The target is a CYTH domain-containing protein from Hyphomonadaceae.

Target sequence: MGTASPALWEYRIWPESGEAIAERLQAALNFNAQPPRTDVYFRLPSRAPAQAKLRGGAQFDIKELLACDDGLEHWRPVVASGFPLDDEDRATLARLFPTIPTALTSLAALREALLSEGDEVVIDKRRHVAMEPGGLRAEIATASLDGRQCSTLCLEHENSAELSRQVDRFGFRDWVNLGYPGWIARNA

Starting binder: LDGLRILLRRMDVDPDGDRTTYTLTWTIPPADSDDPADITKLIVELNVPSAEWLDVLALYQDIIEAQQ

Backbone model:
């Protein structure tokens, strides 16, 4: 059981050929395969810098941008919930997307409301994740968009100095830091 | 310039307006001093439509790349 998830600093890259970096990560960290997952990213205007997605068909996620420092991005989860959303999550949704009805009774109804205000992009993900002592999280993944597959690697940590150190350690700075929303905007 | 830090921070979001204020802060490290008072800062405010936050992130990345 956890309280609200902490904000994490992130650095995500999309190398054309990421085999060398992935091998470096796998040599240093303990990765475990995750079940395949389909995530739906929603593209619609918001009243704050926020990304919204449906994770694995069941969990509605919203993160807000707090800061960027040393090339890193700092994101705070503000909604991470199945249905029904509680009052706090509905208030957050209303703040960010005021045209979306707050009295929705199902996940399908929310998805339809979001689609009436924008569009969705479906990403199929096959992920390997390492969760290290000291708080480093690493991801090696294949993201599929419209049948096209891209490799992506991501490092996350609660502490920006530690993330910066790990980003340098694994050579991530040769690529721009680009999260899924930015990658989707360039590719969908 | 070694040690230069460039911080983008999201400030208040106007709930009645569709705009977000960010600050960009360049922190220029002391040359040969360990005195914090020798740190130089340049601060720029950006007021941007909230829906255009991907453009703000792209701007930040361009600035970071230009410093390398």
């Amino acid at each position: 059981m956890g309280t609200a998830s902490p904000a994490l600093w992130e650095y995500r890259i999309w190398p054309e050929s990421g085999e060398a970096i992935a091998e470096r990560l796998q040599a240093a960290l303990n990765f475990n395969a995750q079940p395949p997952r389909t995530d739906v990213y929603f593209r619609l205007p918001s009243r704050a810098p926020a990304q919204a997605k449906l994770r694995g068909g069941a969990q509605f996620d919203i993160k807000e941008l707090l800061a960027c420092d040393d090339g890193l991005e700092h994101w705070r989860p503000v909604v991470a919930s199945g249905f029904p959303l509680d009052d706090e999550d509905r208030a957050t949704l209303a703040r960010l997307f005021p045209t979306i009805p707050t009295a929705l009774t199902s996940l399908a109804a929310l998805r339809e409301a979001l689609l009436s205000e924008g569009d969705e992009v479906v990403i199929d993900k096959r992920r390997h994740v390492a969760m290290e002592p000291g708080g480093l999280r690493a991801e090696i993944a294949t993201a599929s968009l419209d049948g096209r597959q891209c490799s992506t690697l991501c490092l996350e940590h609660e502490n920006s100095a530690e993330l910066s150190r790990q980003v340098d350690r694994f050579g991530f700075r040769d690529w721009v830091n680009l999260g899924y929303p930015g990658w989707i905007a360039r590719n969908a | 310039l070694d040690g230069l830090r460039i911080l983008l921070r999201r400030m208040d979001v106007d709930p009645d307006g569709d705009r977000t204020t960010y600050t960009l802060t360049w922190t220029i490290p002391p040359a040969d001093s360990d005195d914090p008072a020798d740190i130089t800062k340049l601060i720029v405010e950006l007021n941007v439509p909230s829906a255009e936050w991907l453009d703000v992130l792209a701007l930040y990345q361009d600035i970071i790349e230009a410093q390398q």

All structures and binding effects here are computed rather than measured, and they may be mistaken.

## Candidate 1

Do W53M and Y60S affect how the binder binds the target?

They seem to: predicted binding weakens sharply, so the starting design remains the baseline. On the binder's helix, Trp53 nestles against target Pro49, Ala50, Trp75 and Pro181, while Tyr60 hydrogen-bonds to the target backbone from Asp69 to Gly71. The candidate cannot be placed reliably, probably because methionine lacks the broad ring, serine lacks the reach, or both.

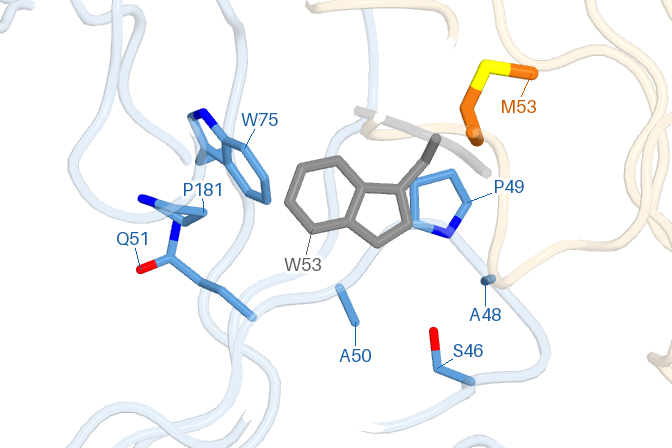
W53M beside target Pro49, Trp75 and Pro181, with the old side chain gray, the new one orange and target residues blue. Here and below, any dashes link polar atoms that lie close in one sampled model; the description keeps to bonds found in a majority of the models.

## Candidate 2

Should we expect L7R, L54Y and Q61S to boost binding?

No, expect a steep decline. Binder Leu7, Leu54 and Gln61 originally rest on target Asp69, Pro181 and Val176, respectively, and no dependable complex emerges after the mutations. Tyrosine may be too bulky beside Pro181, but its effect is not isolated.

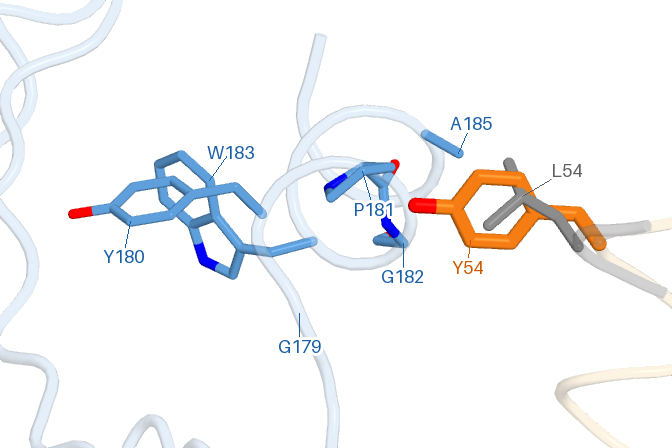
L54Y, laid onto the baseline pose, near target Pro181 and Gly182.

## Candidate 3

With A58Q and Q68R, is the binder stronger or weaker than the baseline?

Stronger, by prediction, and this becomes the new baseline. Binder Ala58 has no stable partner, whereas the longer, polar Gln58 hydrogen-bonds to target Arg186. Binder position 68 makes no lasting contact before or after, and Ile64 loosens from target Gly71. The new hydrogen bond is the likeliest explanation, although neither mutation is tested alone.

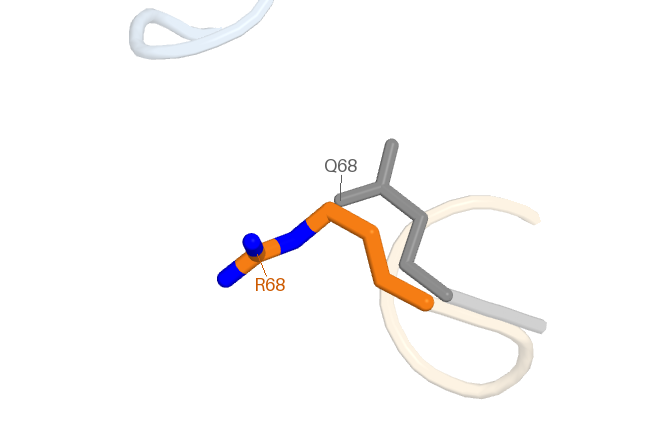
Q68R, with no target residue near enough to draw.

## Candidate 4

Could R5H, T20Y and E65I boost affinity for the target?

No, they are predicted to reduce it greatly. Binder Arg5's salt bridge with target Asp69 becomes a hydrogen bond from histidine. Tyr20 meets target Arg47 and Ala48 where threonine touched Pro49, and Ile65 settles on target Val176. Despite further gains elsewhere, binder Arg10 loses its hydrogen bonds to the backbone of target Leu65 and Leu66. The lost charge pair and disturbed strand pairing may outweigh the additions.

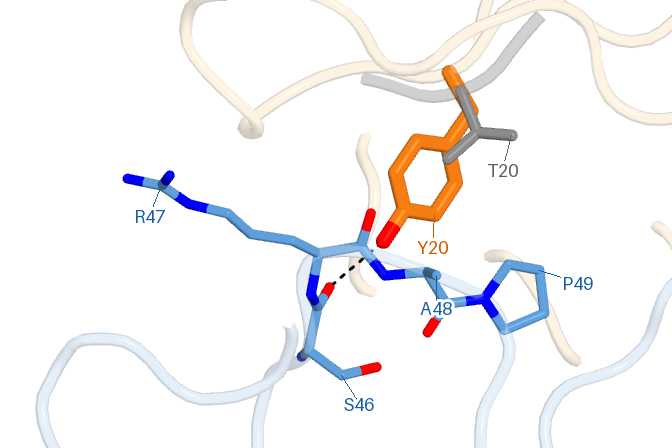
T20Y beside target Arg47, Ala48 and Pro49.

## Candidate 5

Do Y22F and I64M affect binding?

Apparently so: modelled binding is far weaker. Binder Phe22 lies against target Pro49 just as tyrosine does, and Met64 reaches target Asp70 where isoleucine only grazes Gly71. The missing tyrosine hydroxyl might matter, but these contacts do not explain so large a drop.

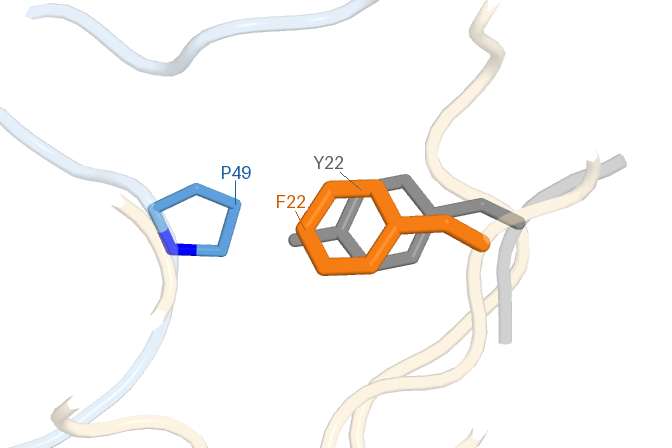
Y22F beside target Pro49.

## Candidate 6

Should we expect a boost from L7R and Q58L?

No, expect a large decline. Binder Leu58 lies against target Gly182 and Arg186 and has a backbone hydrogen bond to the latter, but its side chain cannot hydrogen-bond as glutamine's can. Arg7 gives up leucine's contact with target Asp69. The binder also moves, breaking Leu8's backbone pairing with target Cys68 and Arg10's salt bridge with target Glu64. New packing by binder Met11 and Val13 apparently fails to compensate.

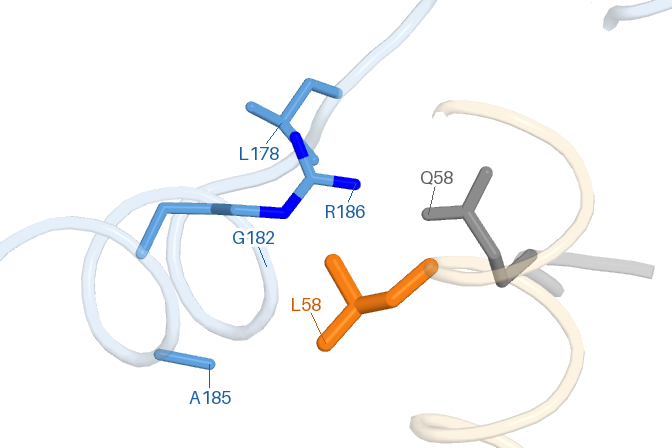
Q58L near target Gly182 and Arg186.

## Candidate 7

Which better describes the candidate with W53V, Y60R and Q61I: stronger than the baseline, or weaker?

Much weaker, in the prediction. Binder Trp53 ordinarily fills the site around target Pro49 and Trp75, while Tyr60 and Gln61 hydrogen-bond to the target backbone around Gly71 and at Asn177. Their replacements yield no credible bound arrangement. As in candidate 1, removing both aromatic rings is a plausible cause.

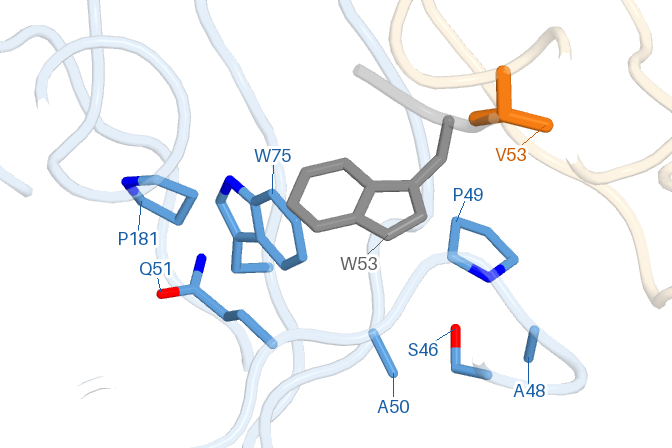
W53V, overlaid on the baseline pose, among target Pro49, Ala50, Trp75 and Pro181.

## Candidate 8

Could R10S, Y22Q and A51R tighten the binder's hold?

No, computed binding falls heavily, and the binder's placement becomes uncertain. In the baseline, binder Arg10 pairs with target Glu64, Arg10 and Tyr22 both cover target Pro49, and Ala51 sits against target Pro45. Serine and glutamine may leave Pro49 poorly covered, while arginine could crowd the space that alanine occupies.

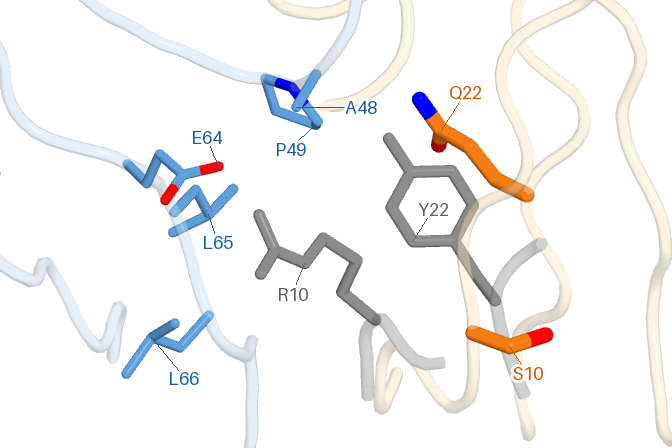
R10S and Y22Q near target Pro49, Glu64 and Leu66.

## Candidate 9

Do R5F, I6K and D18A change how well the binder binds?

They seem to: predicted binding weakens greatly. Binder Arg5 forms a salt bridge with target Asp69, but uncharged Phe5 finds no stable partner. Lys6 and Ala18, like the residues they replace, only brush the target. Losing the charge pair is the most visible explanation, though the other mutations may contribute.

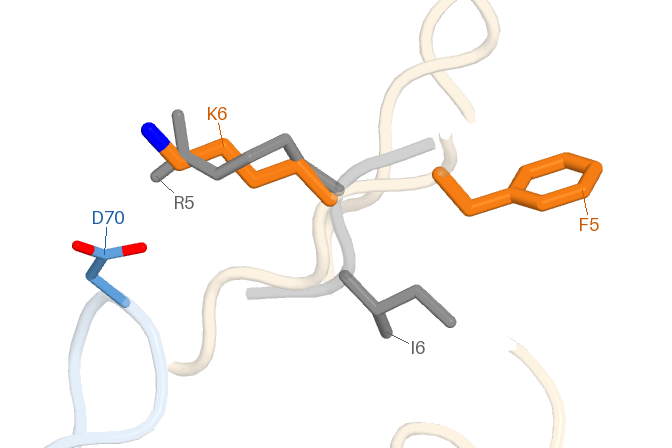
I6K and R5F near target Asp70, with the old binder laid onto the new pose.

## Candidate 10

Should we expect Y22M, S50E and L57R to improve binding?

No, expect a decline. Binder Met22 loses tyrosine's contact with target Pro49, and Glu50 touches target Ser46 and Arg47 instead of Arg47 and Ala48. Arg57 still meets target Leu65 and adds a salt bridge with Glu73. The binder shifts, so that its Arg9 pairs with target Asp70 while Leu8 leaves target Cys68. The new charge pairs may not repay the lost packing.

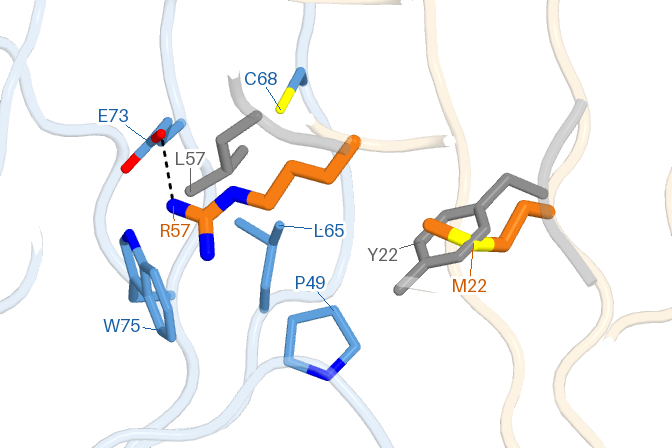
L57R and Y22M with target Pro49, Leu65 and Glu73.

## Candidate 11

Do I6N, T20Y and Y60R make a stronger binder or a weaker one?

A far weaker one is predicted, with no trustworthy docking position. Binder Ile6 is peripheral and Thr20 touches target Pro49, but Tyr60 both leans on and hydrogen-bonds to the target's turn around Gly71. Flexible arginine probably imitates that fit poorly. However, T20Y also appears in weakened candidate 4 and may share the blame.

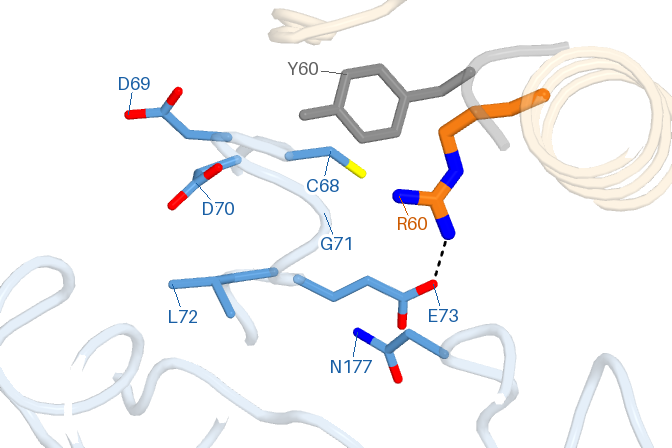
Y60R beside target Cys68, Asp70 and Gly71.

## Candidate 12

Could R10I and Q61S raise affinity?

No, predicted binding stays about level, and the baseline is kept. Binder Ile10 loses arginine's salt bridge with target Glu64 and its backbone hydrogen bonds, yet fits against target Pro49, Leu65 and Leu66. Ser61 scarcely reaches glutamine's target partners, Val176 and Asn177. Nonpolar packing, with small gains elsewhere, seems able to replace these polar contacts.

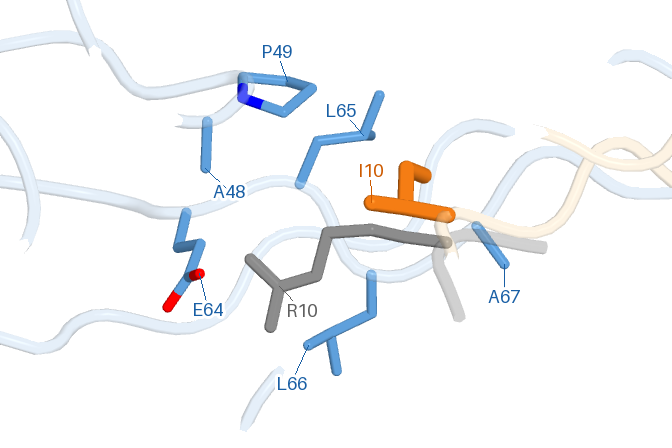
R10I near target Pro49, Glu64, Leu65 and Leu66.

## Candidate 13

Do L8Q, L54A and E65H have an effect on binding?

They appear to: computed binding drops steeply. Binder Gln8 loses leucine's packing and backbone pairing with target Cys68, and Ala54 no longer reaches target Pro181. The binder shifts, with His65 now against target Asp174, Trp175 and Val176, and Arg9 against target Asp70. These gains are probably worth less than the leucines' contacts.

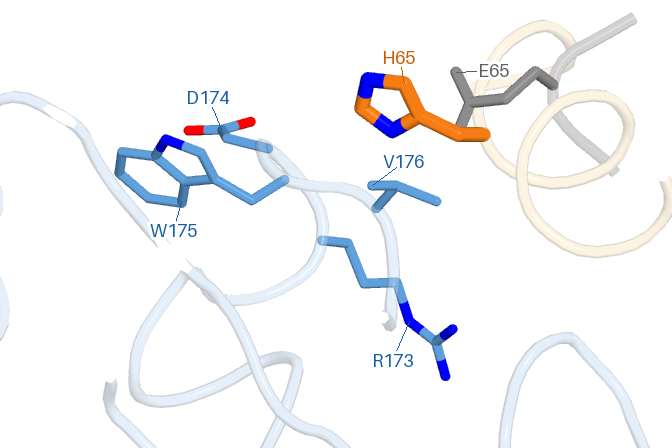
E65H beside target Asp174, Trp175 and Val176.

## Candidate 14

Should we expect L7R, D16E and W26F to boost binding?

Yes, a boost is predicted, and this becomes the baseline. None of the new residues holds the target steadily: binder Leu7's contact with target Asp69 and Asp16's backbone hydrogen bond to target Arg47 disappear, and position 26 has no partner either way.

Instead, the binder's first strand slides along the target. Met11 replaces Leu8 opposite target Cys68, Val13 pairs with target Leu66, and Arg9 and Arg10 form salt bridges with target Asp69. This alignment may explain the gain, but no single mutation can be credited. L7R also occurs in weakened candidates 2 and 6, and other shifts accompany losses.

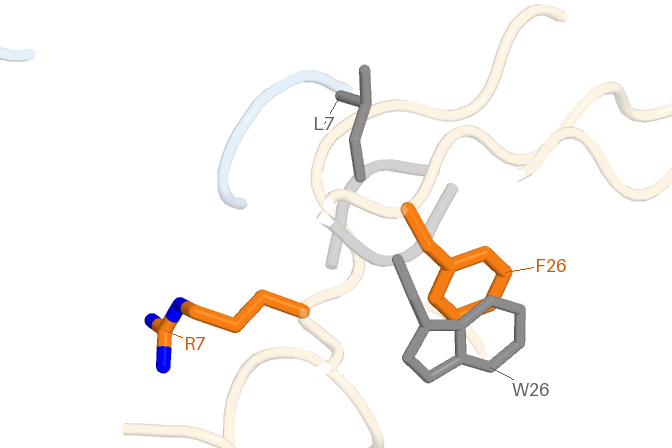
L7R and W26F, with the old binder laid onto the new pose and no target residue close enough to draw.

## Candidate 15

Is the candidate with I64M and E65A stronger than the baseline, or weaker?

Neither; it is predicted to bind about equally, and the mutations are not kept. Binder Met64 covers target Asp70 and Gly71 as isoleucine does, and Ala65 gives up only a glancing contact with target Val176. A salt bridge appears between binder Asp62 and target Arg186 without evident benefit. Tolerance of I64M casts suspicion on Y22F in candidate 5, although the pose differs there.

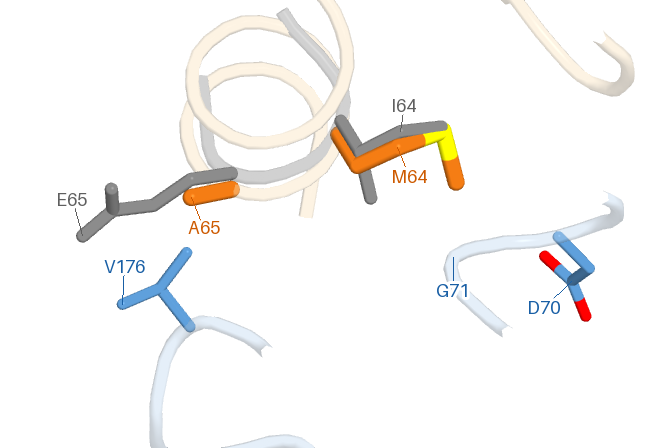
I64M and E65A near target Asp70, Gly71 and Val176.

## What the target wants

The best design is candidate 14, which carries L7R, D16E, W26F, A58Q and Q68R and is predicted to bind far better than the start.

Final binder: LDGLRIRLRRMDVDPEGDRTTYTLTFTIPPADSDDPADITKLIVELNVPSAEWLDVLQLYQDIIEAQR

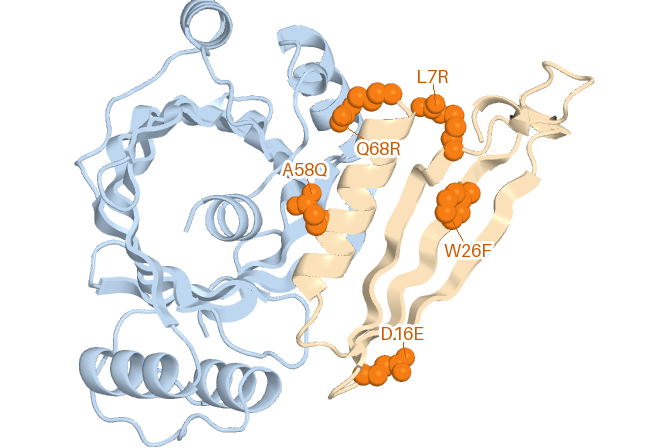
The final complex, with the target pale blue, the binder pale orange and side chains that differ from the start as orange spheres.

The predictions favor a binder helix with aromatic anchors: Trp53 among target Pro49, Trp75 and Pro181, and Tyr60 at the target's Gly71 turn. Between them, they favor nonpolar Leu54 and Leu57 against target Pro181 and Leu65, and polar Gln58 reaching target Arg186.

Beside the helix, they favor a binder strand whose positions 9, 11 and 13 pair with the backbone of target Asp70, Cys68 and Leu66. Arginines suit target Asp69, binder Asp18 complements target Arg47, and binder Val13, Thr20 and Tyr22 cover target Pro49.

Binder positions 10, 61, 64 and 65 tolerate some substitutions, depending on context. Because every candidate combines mutations, the warnings are inferences: avoid replacing the aromatic anchors, resizing Leu54, altering Tyr22, or breaking strand pairing without compensating contacts.